Nanobody swaps against a gammaproteobacterial CRM domain

The site on this CRM domain-containing protein from Gammaproteobacteria poses a mixed chemical problem. Its helices carry many acidic side chains among hydrophobic ones, beside loops with small polar residues and exposed backbone. Charged groups are costly to take out of water, so a binder has to cover the greasy parts while leaving the charges either paired or wet.

Target sequence: MAISNEQRKAYRAIGHQLNPIVTIASNGLTEGVIEELNRALDDHELIKIKVSVGDRELKKEVIAEVLKISKAELVQQIGNTALLIRRNPKAKPNLSNLKRL

Starting nanobody (VHH): QVQLVESGGGLVQAGGSLTLSCVASGRTSSIYRMGWFRQAPGKEREFVAAIIWLSGITNYADSVKGRFTISRDDAKNTVYLQMNSLKPEETAVYYCAAATTVGRRDVAGNYDYWGQGTQVTVSS

Structure prediction before any mutation:
């Protein structure tokens, strides 16, 4: 499901103040990383991740894996960071980066 | 400490089909990618297909696209290679391989564990 250009702009504005909360390195998407990723998306909805995996083509491949597994949407990718959105109707307002910021 | 065992090789006529299996055991939670390579006599080992273990994303050599399908069975720690419309030049030993880190899918050196191989012979 595609986010609108207006939503994308709003998400990017919030995302600029976020620090990466999940890092994916040479071991890729391990079960532990996937659990961490899903918890972060469930709680915060909008998150920044860091992908430290060598060259640009490997980075693109890992980001595609992340999107497929998490069903999140990509808002923005800059360097080794990616901003992801997955809405959760049950997210608590004090945890969601869409509500607390 | 991952062990890979291939099976399903054999003799098949050109145009025929064959399914290879690769059972992984040991520290299988460390596997990032599984791949199939093949080596014909006098040739270098070449990439055939790969699957990223948890995401299920697949990739194929151009020579086999549309004819071969790689898949996995989560419950059995098994990867399959369905080979359809086989050609005599696809006669080779087929190897299953596992990589524990992110790397290029078609570079054999990026794979840490290898099976013993299973012979596939395609007769004309």
């Amino acid at each position: 499901m595609a986010i609108s250009n207006e939503q994308r702009k709003a998400y990017r504005a919030i995302g600029h103040q976020l620090n990466p909360i999940v890092t994916i390195a040479s071991n890729g998407l391990t079960e532990g990383v996937i659990e961490e990723l899903n918890r972060a998306l469930d709680d915060h909805e909008l998150i920044k991740i860091k992908v430290s995996v060598g060259d640009r083509e490997l980075k693109k491949e890992v980001i595609a894996e992340v999107l497929k597994i998490s069903k999140a949407e990509l808002v923005q990718q800059i360097g080794n960071t990616a901003l992801l959105i997955r809405r959760n109707p049950k997210a608590k307002p004090n945890l969601s980066n869409l509500k607390r910021l | 400490q991952v062990q890979l065992v291939e099976s399903g090789g054999g003799l098949v006529q050109a145009g025929g089909s064959l399914t290879l299996s690769c059972v992984a055991s040991g520290r299988t939670s460390s596997i990032y990618r599984m791949g199939w390579f093949r080596q014909a006599p006098g040739k270098e080992r070449e990439f055939v297909a790969a699957i990223i273990w948890l995401s299920g994303i697949t990739n194929y050599a151009d020579s086999v696209k549309g004819r071969f399908t790689i898949s996995r069975d989560d419950a059995k720690n098994t990867v399959y290679l369905q080979m359809n419309s086989l050609k005599p030049e696809e006669t080779a030993v087929y190897y299953c391989a596992a990589a524990t880190t992110v790397g290029r899918r078609d570079v054999a050196g990026n794979y840490d564990y290898w099976g013993q191989g299973t012979q596939v012979t395609v007769s004309s």

Residues are numbered sequentially along each chain, not by an antibody scheme, and all swaps are in the binder. Every structure and binding effect here is computed, and none is measured.

Round 1. Leu54Arg + Thr101Arg alters CDR2 and CDR3 of the starting design, which has no reliable placement on the target and so no contacts to assign. Computed binding goes up, and this becomes the best design so far. Arg54 hydrogen-bonds to the backbone of target Leu29 and lies against Glu31, while Arg101 rests on target Ser26 and hydrogen-bonds to it. Long, positive hydrogen-bond donors plausibly suit an acidic surface edged by a polar loop, though the credit cannot be divided.

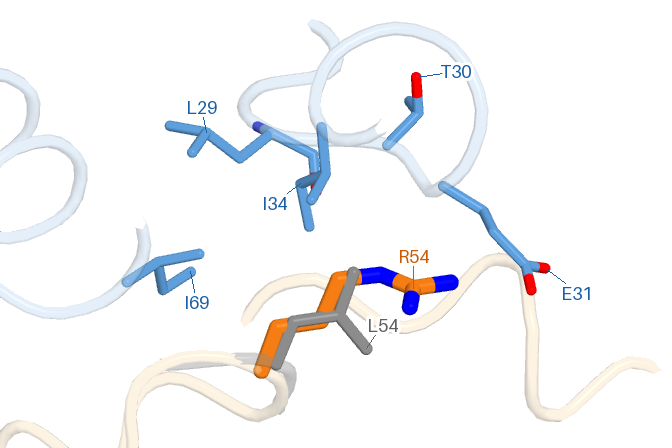
Leu54Arg near target Leu29, Thr30 and Glu31, with the old side chain gray, the new one orange and target residues blue. The close-ups each come from a single predicted structure, whose polar contacts are dashed; the text goes by what most predictions agree on, which may be fewer bonds.

Round 2. Arg54Leu + Gly56Gln + Ile57His reworks CDR2. Arg54 holds target Leu29 and Glu31, Gly56 grazes Lys68, and Ile57 lies across Ala64, Glu65 and Lys68. Predicted binding is weaker, and the swaps are dropped. The variant has no dependable pose. Losing the arginine's hydrogen bond or the isoleucine's nonpolar cover of the helix could each contribute.

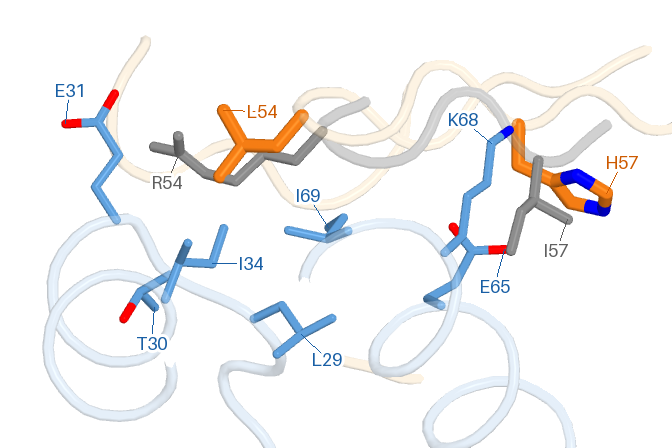
Arg54Leu and Ile57His near target Leu29, Glu31, Glu65 and Lys68.

Round 3. Ser55Gly + Arg104Phe replaces a CDR2 serine that sits against target Glu65 and Ile69, with a backbone hydrogen bond to Lys68, and a CDR3 arginine salt-bridged to target Asp55. The pair is predicted to be deleterious and is not kept. Its placement is uncertain, but phenylalanine cannot pair with a carboxylate, and glycine may loosen the loop.

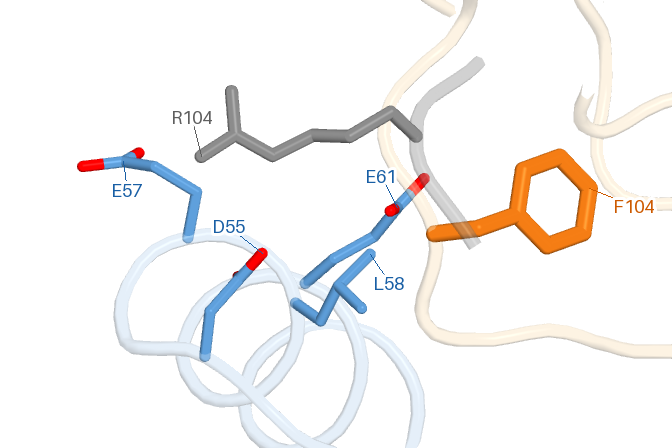
Arg104Phe near target Asp55, Glu57 and Leu58.

Round 4. Arg54Ala + Arg101Ala shortens the side chains that hydrogen-bond to target Leu29 and Ser26. Computed binding goes down sharply, so both arginines stay. No clear binding mode remains. In agreement with round 1, at least one of these positions seems to need the reach or polar tip that alanine lacks.

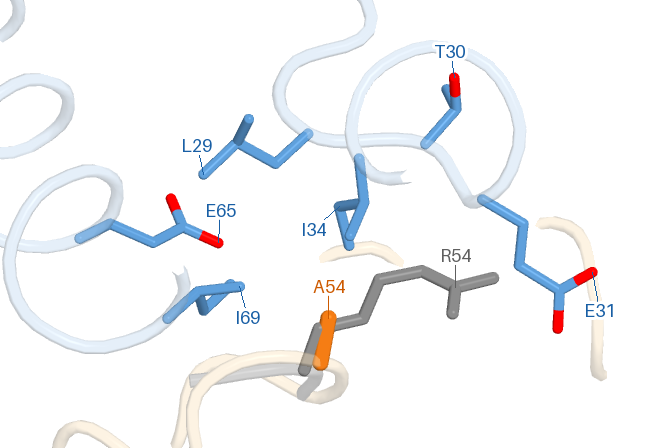
Arg54Ala near target Leu29, Glu31 and Ile34.

Round 5. Tyr32Leu + Arg33Ser + Ser55Ala involves CDR1 and CDR2. Tyr32 touches target Gly28 and hydrogen-bonds to Glu65, Arg33 is salt-bridged to Glu61, and Ser55 lies by Glu65, Lys68 and Ile69. The set is predicted to be neutral and is not adopted. The pose shifts, however. Leu32 now meets target Leu29, Thr30 and Ile34, Ser33 has no lasting partner, and Ala55 sits on Ala64 and Glu65. Binder Arg27 gains a salt bridge to target Glu31, while binder Arg54 trades its old contacts for a backbone hydrogen bond to target Glu65. New contacts apparently offset the lost ones.

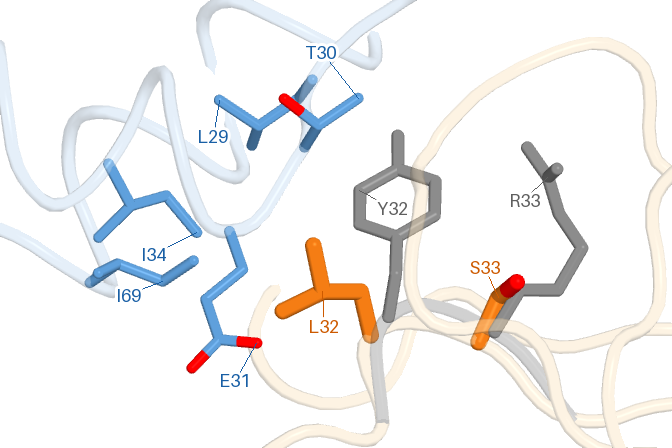
Tyr32Leu and Arg33Ser near target Leu29, Thr30 and Ile34, with the old binder laid onto the new pose.

Round 6. Tyr32Leu + Ser55Ala repeats two of those swaps, again at positions facing target Glu65, but leaves binder Arg33 in place. Predicted binding is much weaker than for the best design so far, and the pair is discarded. The model finds no settled pose. Only Arg33Ser separates this variant from the last, so removing that arginine may be what permits the shifted arrangement.

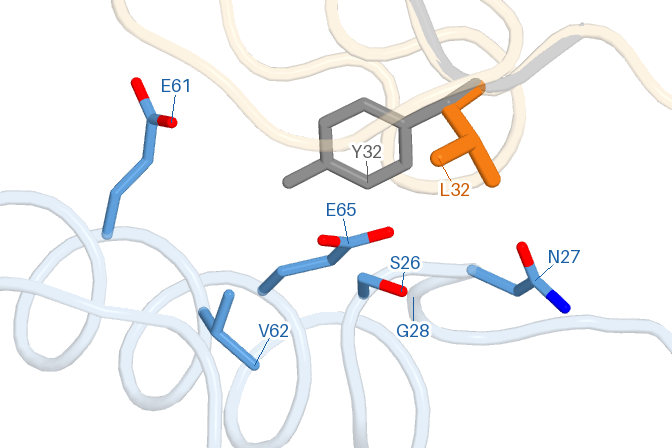
Tyr32Leu near target Gly28 and Glu65, with the variant laid onto the earlier design's pose.

Round 7. Arg33Tyr + Ile57Leu changes the salt-bridge partner of target Glu61 and the side chain covering Ala64, Glu65 and Lys68. Computed binding goes down, and neither swap is retained. The docking becomes unreliable. Leucine may fit the helix less well than isoleucine, or tyrosine may be awkward at binder position 33. The lost charge is not a sufficient explanation, since round 5 tolerates it.

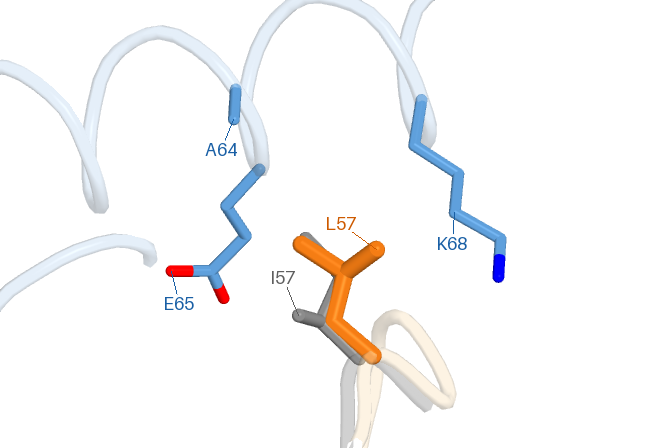
Ile57Leu near target Ala64, Glu65 and Lys68.

Round 8. Tyr32Thr + Arg104Ser puts small hydroxyl side chains in place of the ring bonded to target Glu65 and the arginine paired with target Asp55. This is predicted to be strongly deleterious and is set aside. The pose is no longer well defined, probably because these short residues cannot span the distance to the carboxylates.

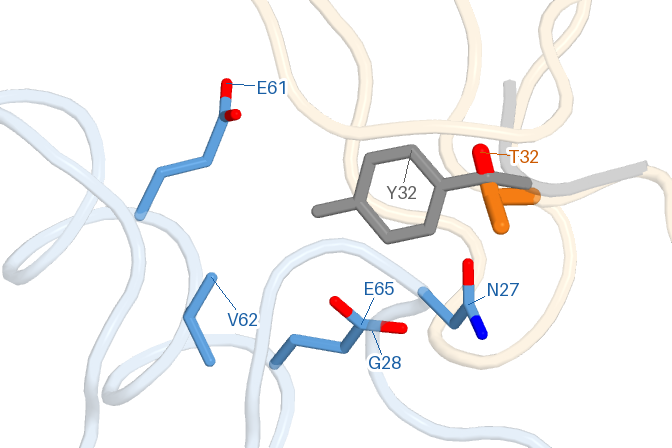
Tyr32Thr near target Gly28 and Glu65, with the variant laid onto the earlier design's pose.

Round 9. Ser55Trp + Thr100Leu enlarges the serine beside target Glu65, Lys68 and Ile69, along with a CDR3 threonine that has no steady partner. Predicted binding is weaker, so the best design so far stands. No trustworthy complex emerges. An indole may be too large where the binder's backbone runs so close to the helix, although Leu100 could also contribute.

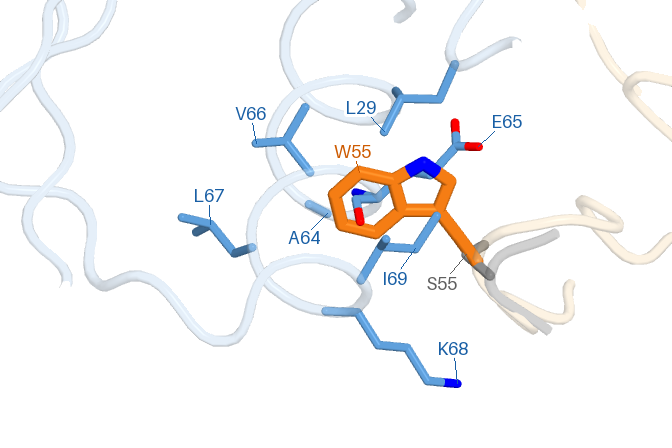
Ser55Trp near target Glu65, Lys68 and Ile69, with the variant laid onto the earlier design's pose.

Round 10. Ser55Arg + Ile57Asn + Arg104Lys alters the CDR2 residues lying along the target helix from Ala64 to Ile69, and the CDR3 partner of target Asp55. Computed binding goes down steeply, and the set is dropped. With no firm pose, the causes are conjectural: Arg55 adds bulk and positive charge near target Lys68, Asn57 gives up nonpolar surface, and Lys104 keeps the charge but lacks arginine's forked tip.

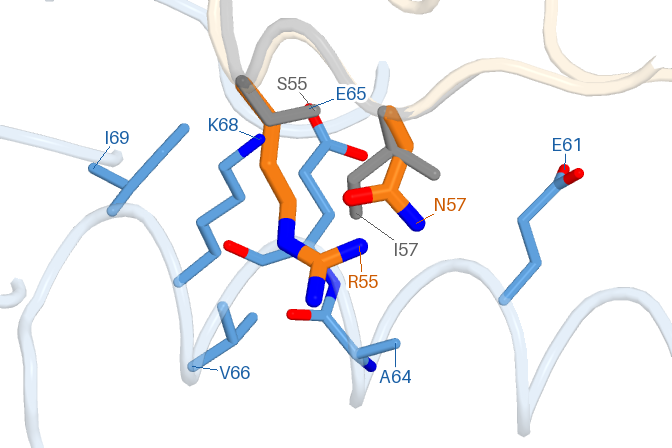
Ser55Arg and Ile57Asn near target Ala64, Glu65 and Lys68, with the variant laid onto the earlier design's pose.

Round 11. Gly56Phe + Thr100Gln changes a glycine that only brushes target Lys68 and a threonine with no regular contact. Predicted binding is essentially unchanged, and the swaps are not carried forward. Phe56 still only skims that lysine, and Gln100 finds no partner. Both positions appear to lie outside the working interface, where extra size adds little.

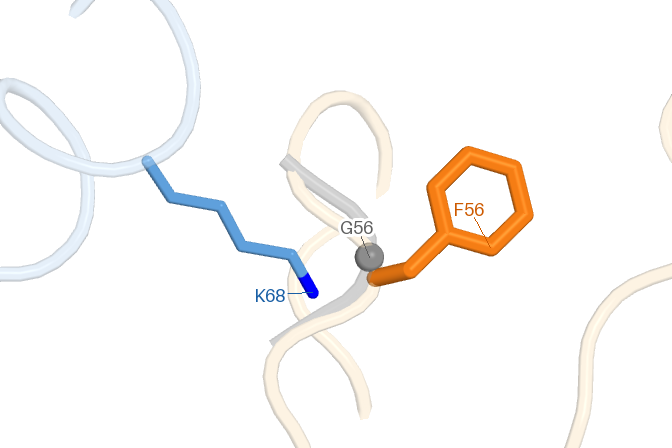
Gly56Phe near target Lys68.

Round 12. Tyr32Arg + Arg101Thr replaces the ring against target Gly28 and Glu65 and restores the original threonine opposite Ser26. The combination is predicted to be highly deleterious and is left behind. The binder has no consistent placement. Positive charge is probably no substitute for the ring's fit, and threonine may fall short of target Ser26, but the effects are not separated.

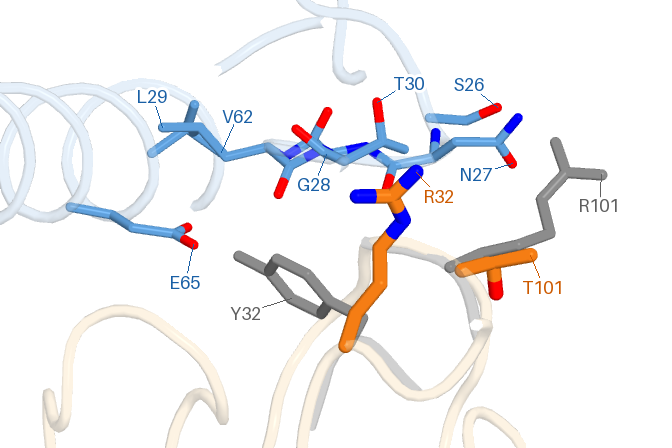
Tyr32Arg and Arg101Thr near target Ser26, Gly28 and Glu65, with the variant laid onto the earlier design's pose.

Round 13. Gly56Tyr + Asn59Tyr changes CDR2 residues in slight contact with target Lys68 and Glu61, respectively. Predicted binding is much stronger, making this the best design so far. Tyr56 remains marginal, whereas Tyr59 rests against target Glu61, which loses its salt bridge to binder Arg33 and its contact with binder Ile52. Since a ring at position 56 adds no contact here or in round 11, Tyr59 is the likelier contributor, though it is not tested alone.

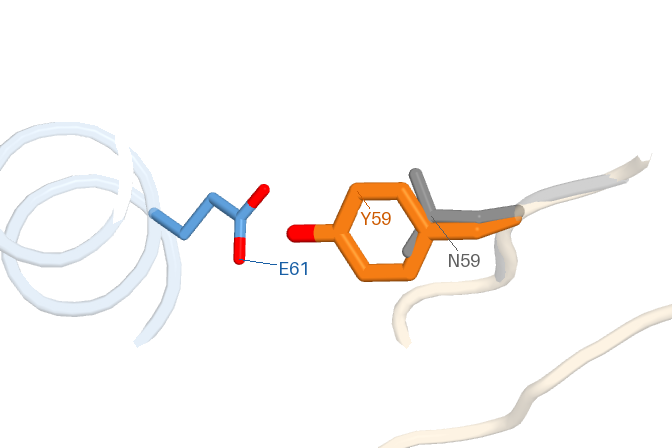
Asn59Tyr near target Glu61.

Round 14. Ile52Gly + Gly103Ser removes a CDR2 side chain lying against target Glu65 and adds one in CDR3 at the fringe of Leu58. Computed binding goes up, and both swaps join the best design so far. Gly52 and Ser103 make only faint contact with those same residues, but binder Ser55 gains a hydrogen bond to target Glu65. Clearing the isoleucine may give the carboxylate room to reach a polar partner.

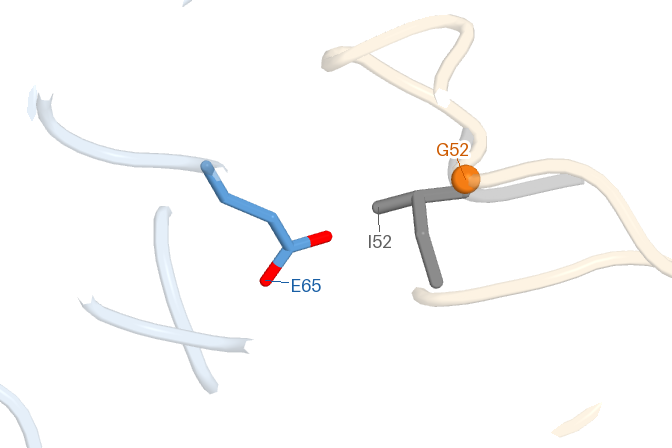
Ile52Gly near target Glu65.

Round 15. Tyr56Gly + Arg105Tyr + Asp106Arg changes the ring grazing target Lys68, a CDR3 arginine salt-bridged to Glu61, and an aspartate with no stable contact. The set is predicted to be beneficial and becomes the best design so far. Tyr105 now lies on target Glu61, and binder Tyr59 loses that contact. Gly56 stays peripheral and Arg106 has no fixed partner. The contacts do not clearly explain the gain, though a ring may cover the glutamate's methylenes well, and removing Asp106 may ease repulsion from the acidic surface.

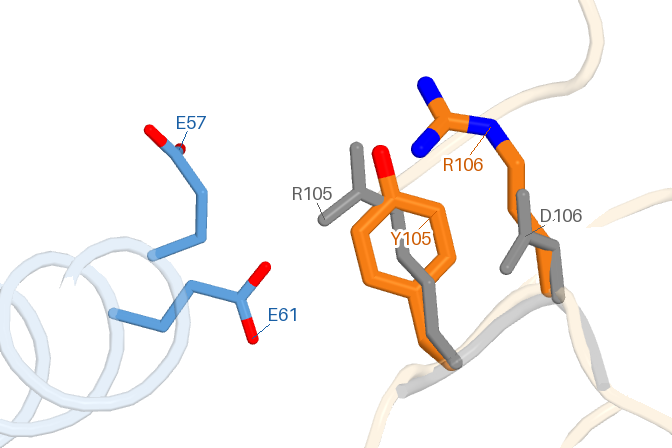
Arg105Tyr and Asp106Arg near target Glu57 and Glu61.

Round 16. Arg54Glu + Tyr105Val reverses the charge of a residue that by now rests on target Thr30 and Ile34, and shrinks the ring on Glu61. Predicted binding is far weaker, and the pair is rejected. Glu54 keeps only the Ile34 contact, and Val105 loses steady touch with the target. An acid near target Glu31 is probably unwelcome, and valine seems too short to reach Glu61.

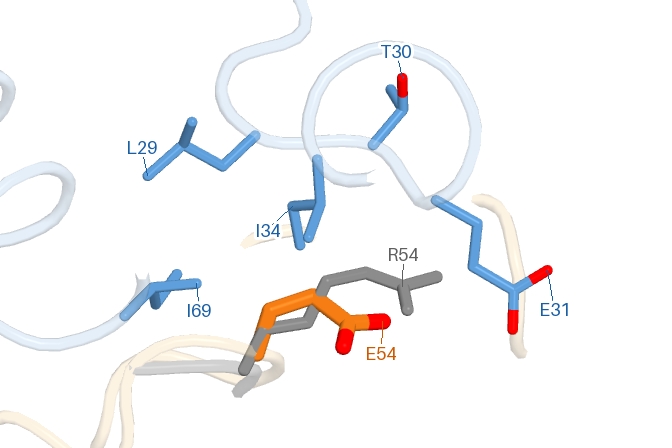
Arg54Glu near target Thr30, Glu31 and Ile34.

Round 17. Tyr32His + Ile57Val trims the ring on target Gly28 and Glu65 and the side chain across Ala64, Glu65 and Lys68. Computed binding goes down, so neither is kept. His32 makes only glancing contacts and lacks the Glu65 hydrogen bond, while Val57 no longer reaches target Ala64. The backbone hydrogen bond to target Lys68 passes from binder Ser55 to Gly56. Even similar residues seem to leave these spots underfilled.

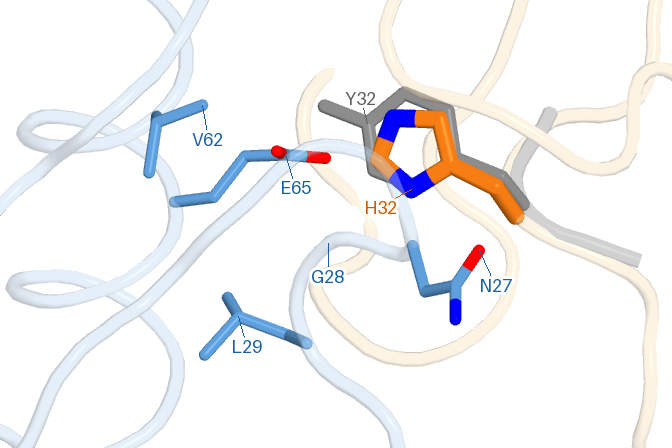
Tyr32His near target Asn27, Gly28, Leu29 and Glu65.

Round 18. Ser55Arg + Val102Ile enlarges the serine now hydrogen-bonded to target Glu65 and a CDR3 valine nestled among Ser26, Val53, Leu58 and Val62, its backbone bonded to that of Ser26. The pair is predicted to be strongly deleterious and is not taken up. The pose becomes uncertain. Arg55 may crowd the helix, as suspected in round 10, and the valine's hollow may have no room for another carbon.

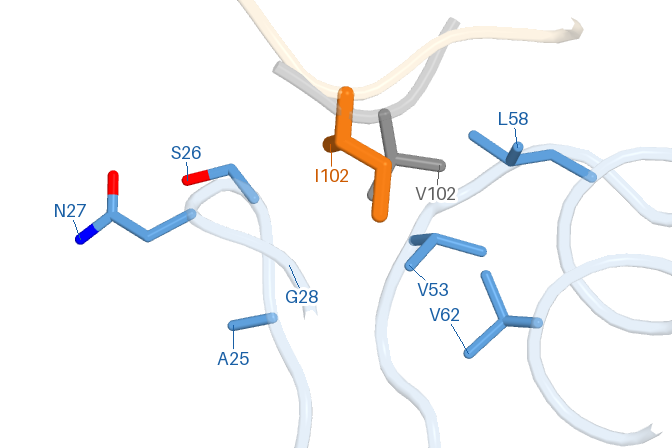
Val102Ile near target Ser26, Val53, Leu58 and Val62.

The best design overall is that of round 15, with a confidently modelled interface and far stronger predicted binding than the start. It carries Ile52Gly + Leu54Arg + Asn59Tyr + Thr101Arg + Gly103Ser + Arg105Tyr + Asp106Arg.

Final nanobody: QVQLVESGGGLVQAGGSLTLSCVASGRTSSIYRMGWFRQAPGKEREFVAAIGWRSGITYYADSVKGRFTISRDDAKNTVYLQMNSLKPEETAVYYCAAATRVSRYRVAGNYDYWGQGTQVTVSS

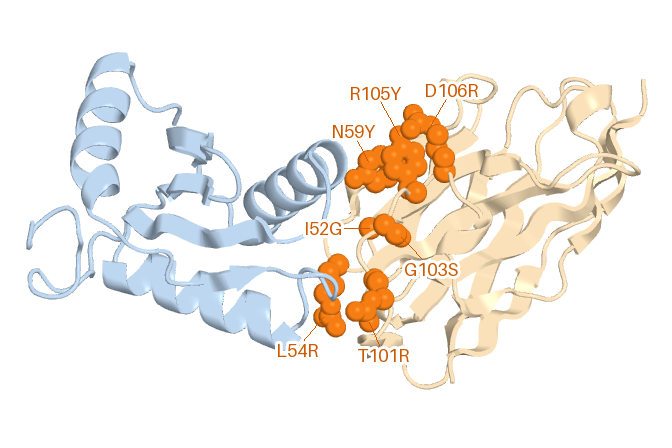
The final complex, with the target pale blue, the binder pale orange and side chains that differ from the start as orange spheres.

The predictions favor a binder that holds both the target's loop around Ser26 and its acidic helix, although all the evidence comes from combined swaps. Along the helix, they favor binder Tyr32 and a small Ser55 hydrogen-bonding to target Glu65, with Gly52 leaving space nearby. Nonpolar binder Ile57 covers target Ala64 to Lys68, and aromatic Tyr105 covers Glu61. Long, positive side chains suit binder positions 54, 101 and 104, facing target Thr30 and Ile34, Ser26, and Asp55, respectively. Binder Val102 supplies a compact hydrophobic fit among target Val53, Leu58 and Val62. Binder positions 56 and 100 appear to offer little.

In this pose, the predictions argue against bulk at binder position 55, an acid at 54, a small residue at 105, and replacing Tyr32, Ile57 or the contacting arginines, even with close relatives. Positive charge is favored only where the side chain also fits, and a carboxylate on this target can be served by a hydroxyl or a ring as well as by a salt bridge.